The target is a transcriptional regulator-like protein from Metallosphaera.

Target sequence: MERDSRKLIIPCESAMRDVIPAIKAILVDQLVKDGISQSKAAALLGITPAEVSYYLKGKRADGKYKQVLEKDEEFMEMIAQYATRLTDADQINICPICSLARKKLGIMDYTCPYDW

Starting binder: SRAKEEVEAKLKEVAVLAEAYDEHPENEVEIVRLLEEAKAILKDVVENSKDEKVKRKARVLIFLIMMAGGEEPRGLKSIAEQMIKYLNQ

This is the structural model for those sequences.
């Protein structure tokens, strides 16, 4: 019941909890589909092989968010591009695809510089 | 399409400038300008095109340009080439 009176708000915490796991689950699926080993997929995404296994078994992300995003052609085209960048780039920023995902999911609980 | 040709030309220029970055770090200014110009053209395509396939490709390219803004200048050749490949698919 205690109100959150913290002076500092981190708006992306909701996306980290609710949206990012679905994106990671889809990226794991895509990397494996592209022939990347589970251990390499873990390294590319900065997670453990156990986490990769959990994503592949459907145990790590909200299934309904994953299902909505997987059916969206535009989102999946962006996923394919991200999977390619993960194998080529030094670092990549998840915020553009997070913005697209939130738009597709209708999750508009904060304003982000990557929204457009 | 004219928009496609303009975007492709700008991305090719980015790739050339990015390749020379170690010798010419001042190229970063022109790279940023070219990417912003390409994004502006693509936003106009999204707003005005009647072809949903063209609009989708333009939207994906806009997101790729935003992703490129987070990469080091040395990596921008690779992402520019990836965007050109996607543009021509």

All structures and binding outcomes here are predicted, not measured.

The first variant is M67->F + E71->Y. Binder M67, on helix 3, rests against target Y82, R85 and I92, while loop residue E71 forms a salt bridge with target R85. Following these replacements, predicted binding is greatly reduced. No reliable complex emerges, so a crowded ring and a missing charge pair are only possible explanations.

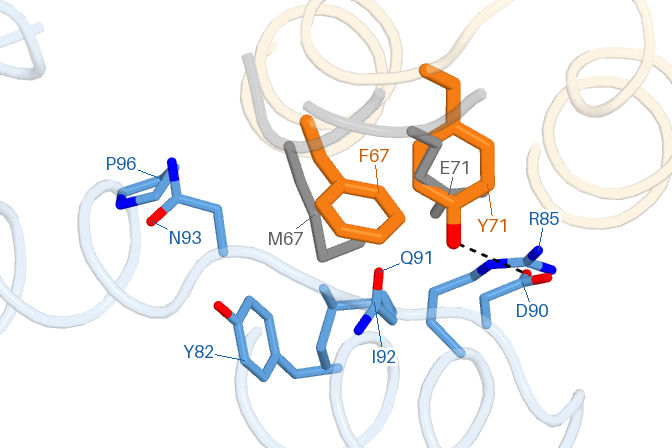
M67->F + E71->Y, with old side chains gray, new ones orange, and target residues, including Y82, R85 and I92, blue. Here and below, any dashes link polar atoms that lie close in one sampled model; the text follows the consensus of the predictions, so the two can differ.

The starting binder remains the template, the best design so far, for F63->Q + M67->Y. Its F63 touches target M78, P96, L100 and W116. The computed change in binding is a decrease. Binder Y67 keeps methionine's partners, but Q63 retains only target M78, suggesting that glutamine covers this hydrophobic patch poorly.

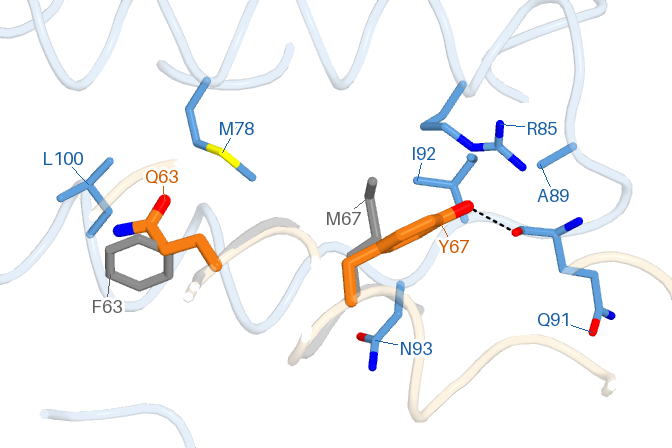
F63->Q + M67->Y near target M78, R85, I92 and L100.

M67->Q + S78->E alters the same methionine and a helix 4 serine that hydrogen-bonds to target R85. For this variant, predicted binding strength shrinks sharply. The binder cannot be placed with confidence; a polar group at 67 may suit its largely hydrophobic surroundings badly, though either replacement could contribute.

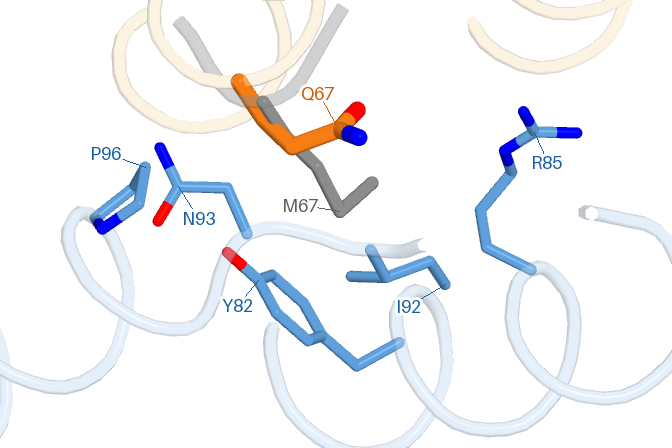
M67->Q beside target Y82, R85 and I92.

In R56->A + V60->N + I62->M, the original arginine forms salt bridges with target E73 and E77, the valine grazes that same target helix, and the isoleucine touches target W116. Following these replacements, modelled binding is much reduced. There is no dependable structure to inspect, but losing the salt bridges is a plausible cost.

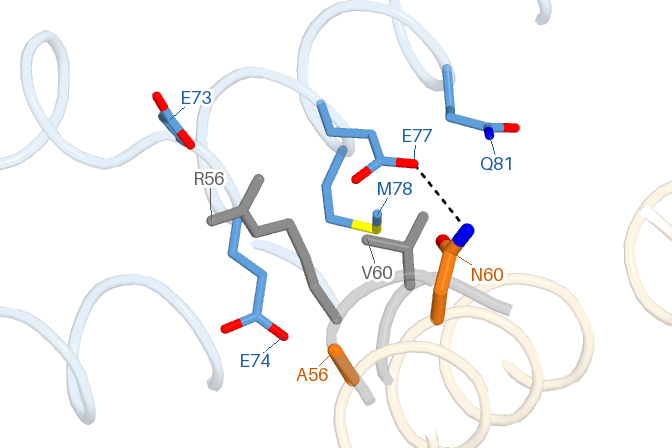
R56->A + V60->N facing target E73, E74, E77, M78 and Q81.

I62->A + I79->M exchanges isoleucines lying against target W116 and R85, respectively. The predicted change in binding is essentially none, and the template stays. Both new residues keep those partners, although binder Q82 loses its hydrogen bond to target R85. Position 62 apparently needs little bulk.

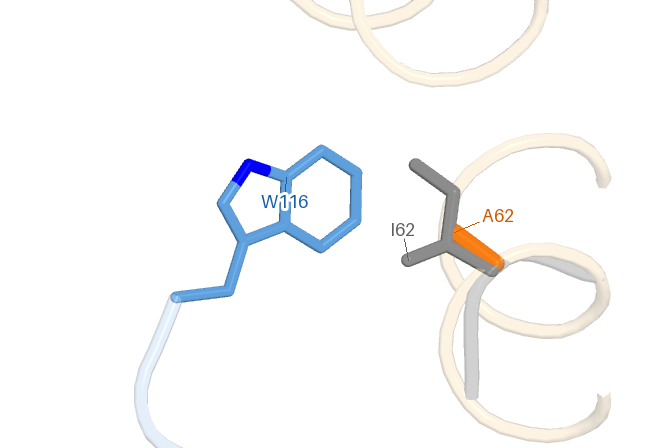
I62->A beside target W116.

M67->L + I79->L changes two binder residues that both lean on target R85. For this variant, expected binding strength grows, and it becomes the template. Both leucines preserve the old contacts, L67 adds target P96, and binder L64 now reaches target R85. Leucine may fit better while staying hydrophobic, but neither replacement can be credited alone.

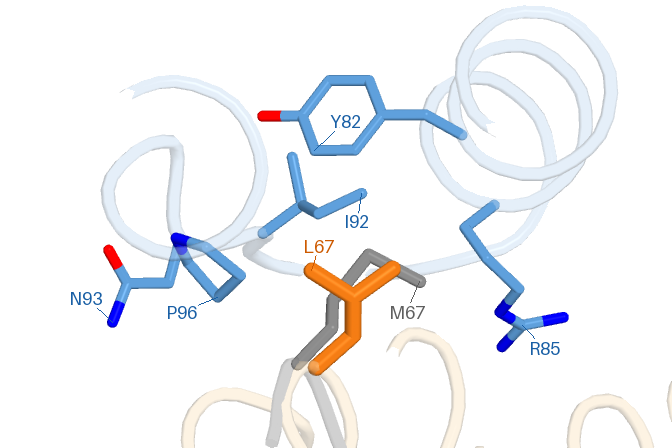
M67->L among target Y82, R85, I92 and P96.

Next comes I62->F + Q82->T. Binder I62 touches target W116, while Q82 hydrogen-bonds to target Q81 and R85 and rests on target T84. Following these replacements, predicted binding is strongly reduced. Both new side chains only skim the target. Threonine is probably too short to reproduce glutamine's hydrogen bonds.

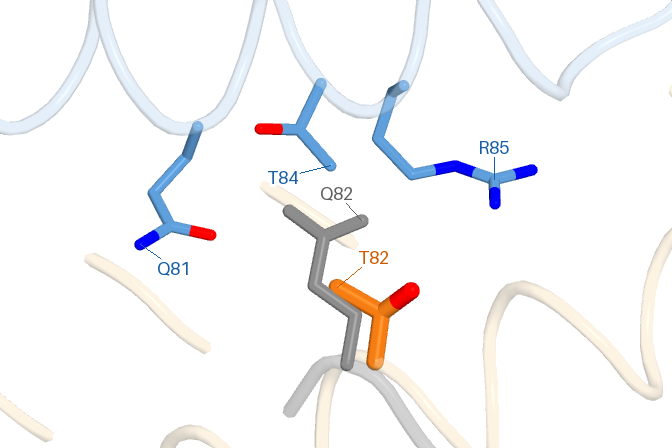
Q82->T opposite target Q81, T84 and R85.

R56->V + I62->M replaces the arginine paired with target E73 and E77 and the isoleucine on target W116. The modelled effect on binding is a decrease. Binder V56 touches only target E74, and M62 finds no lasting partner. A neutral side chain likely serves this acidic patch poorly.

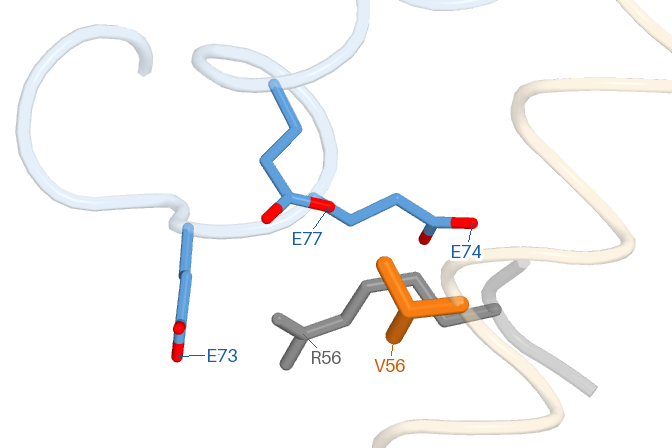
R56->V near target E73, E74 and E77.

R59->A + F63->M + Q82->R involves the binder's salt bridge to target E74, its ring on the hydrophobic patch, and its hydrogen bonds to target Q81 and R85. For this variant, computed binding strength shrinks greatly. Binder A59 touches target W116 but cannot form the bridge, and M63 loses target P96 and I97. Binder R82 pairs with target D88 yet sits near the like-charged target R85. Several penalties probably add up.

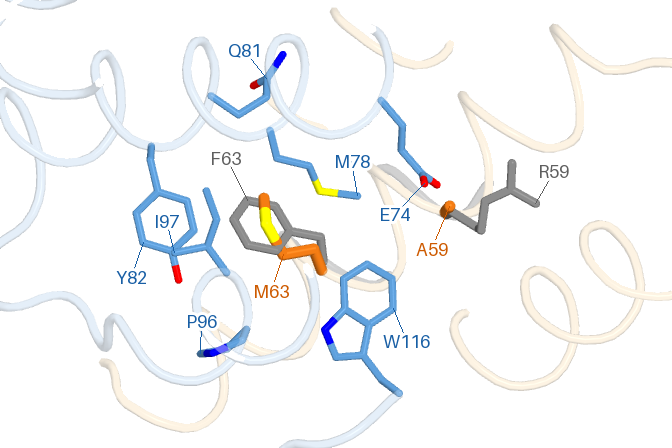
R59->A + F63->M with target E74, M78, P96 and W116.

In K55->R + G70->T, the original lysine has no lasting target contact and the glycine just brushes target Q91. Following these replacements, predicted binding is enhanced, and both enter the template. Binder R55 still has no steady partner, whereas T70 meets target N93 and Y114. That added packing is the likelier cause, although it is not tested alone.

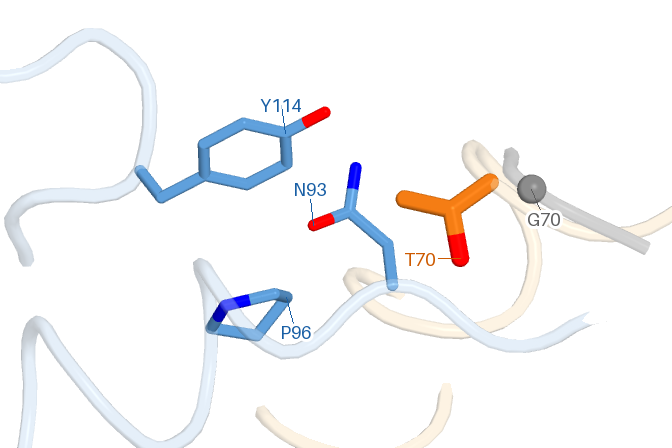
G70->T beside target N93, P96 and Y114.

V54->I + F63->Y + G75->S changes a valine without steady target contact, the ring on the hydrophobic patch, and a glycine whose backbone hydrogen-bonds to target R85. The predicted change in binding is an increase, and all three carry forward. Binder Y63 lies against target M78, P96, L100 and W116 and hydrogen-bonds to that tryptophan, while I54 and S75 behave like their predecessors. An aromatic ring with a polar tip may explain the gain, though the credit cannot be separated.

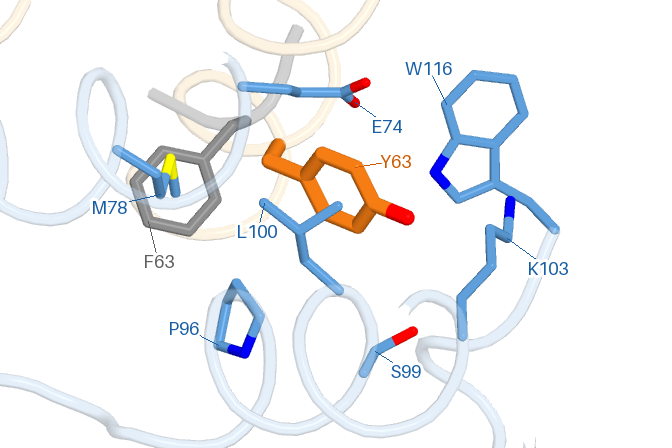
F63->Y among target M78, P96, L100 and W116.

R56->N + L64->P replaces the arginine at the acidic patch and a leucine touching target M78 and Q81. For this variant, expected binding strength shrinks drastically. No trustworthy complex results. Proline probably distorts binder helix 3, and asparagine cannot supply salt bridges.

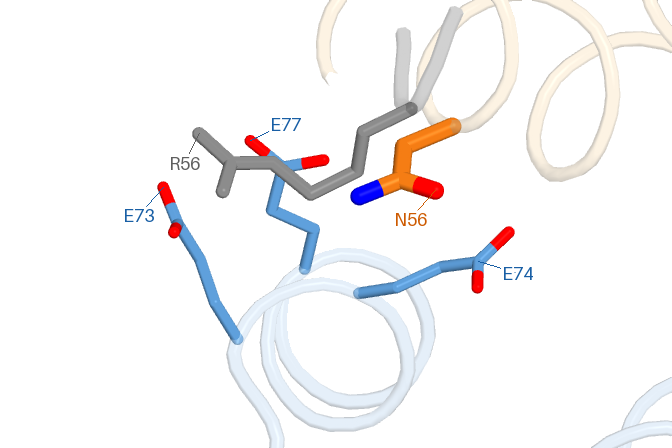
R56->N facing target E73, E74 and E77.

L64->E + T70->F alters that leucine again, plus the threonine on target N93 and Y114. Following these replacements, computed binding is greatly reduced. Binder E64 keeps target Q81 but loses target M78, while F70 adds target P96. Burying a charge, or crowding from the ring, may outweigh the extra contact.

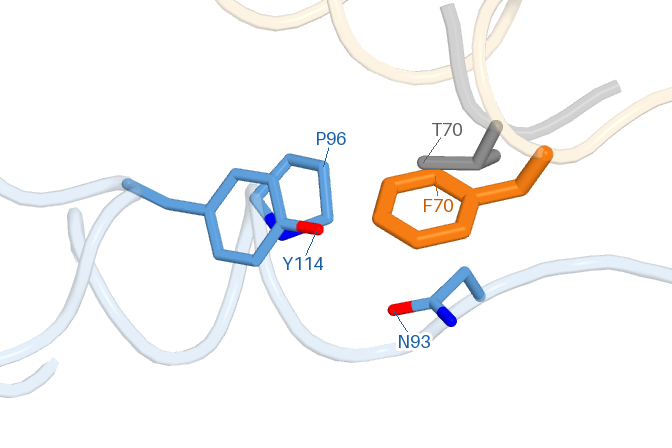
T70->F near target N93, P96 and Y114.

In Y63->M + L67->Y + S75->T, the original tyrosine hydrogen-bonds to target W116, the leucine touches target Y82, N93 and P96, and the serine's backbone bonds to target R85. The modelled change in binding is a decrease. Binder T75 keeps the backbone bond and Y67 trades target N93 for R85. Binder M63 lacks tyrosine's hydrogen bond, and R59 and I62 lose contact with target W116, suggesting a looser fit around the tryptophan.

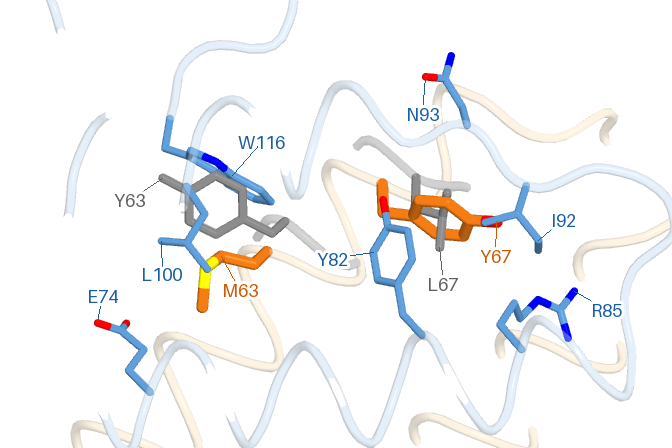
Y63->M + L67->Y with target Y82, R85, L100 and W116.

R56->K + Q82->Y exchanges the arginine bridging target E73 and E77 and the glutamine bonded to target Q81. For this variant, predicted binding strength shrinks. Lysine bridges only to target E73. The new tyrosine hydrogen-bonds to target E77 instead of Q81, while binder Y86 loses its own bond to that glutamate. Keeping the charge may not replace the reach of arginine's broad tip.

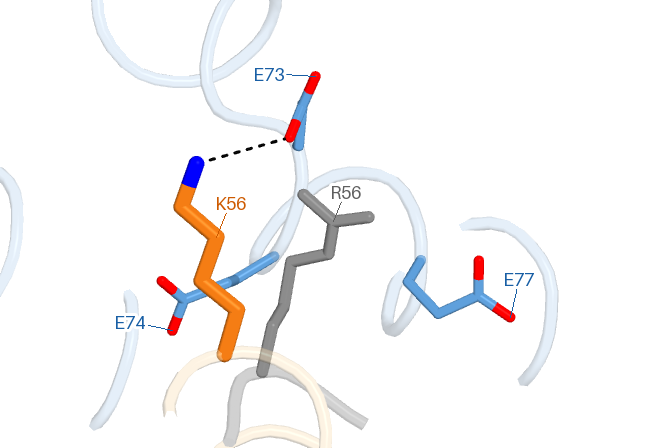
R56->K beside target E73, E74 and E77.

I62->T + S78->T + Y86->K changes the isoleucine on target W116, the serine bonded to target R85, and the tyrosine contacting target E77 and Q81. Following these replacements, predicted binding is about unaltered, so the template stays. Both threonines preserve the old interactions, and binder K86 forms a salt bridge with target E77, which plausibly offsets tyrosine's lost contacts.

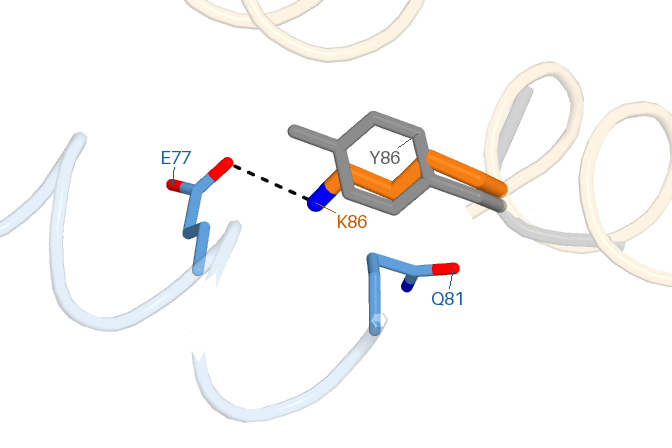
Y86->K near target E77 and Q81.

The best design overall carries V54->I + K55->R + F63->Y + M67->L + G70->T + G75->S + I79->L and is predicted to bind far better than the start, with a confidently modelled interface.

Final binder: SRAKEEVEAKLKEVAVLAEAYDEHPENEVEIVRLLEEAKAILKDVVENSKDEKIRRKARVLIYLIMLAGTEEPRSLKSLAEQMIKYLNQ

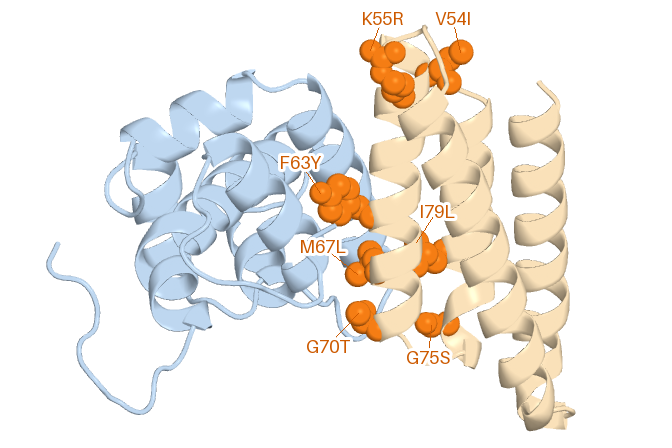
The whole final complex, with the target pale blue, the binder pale orange, and side chains that differ from the start as orange spheres.

The predictions favor a binder whose helix 3 pairs positive charge with hydrophobic packing. Arginines at 56 and 59 meet target E73, E74 and E77. An aromatic residue at 63, tyrosine in the best design, covers target M78, P96, L100 and W116. Leucines at 64 and 67 and methionine at 66 extend that packing, and threonine at 70 reaches target N93 and Y114. Binder E71, S78, L79 and the backbone at 75 surround target R85, while glutamine at 82 hydrogen-bonds to target Q81.

The models tolerate smaller residues at binder position 62, threonine at 78 and lysine at 86. Judging from combined replacements, they disfavor losing either arginine, the ring at 63 or the glutamine at 82, as well as placing proline or a negative charge at 64, an aromatic or polar residue at 67, or a bulky ring at 70.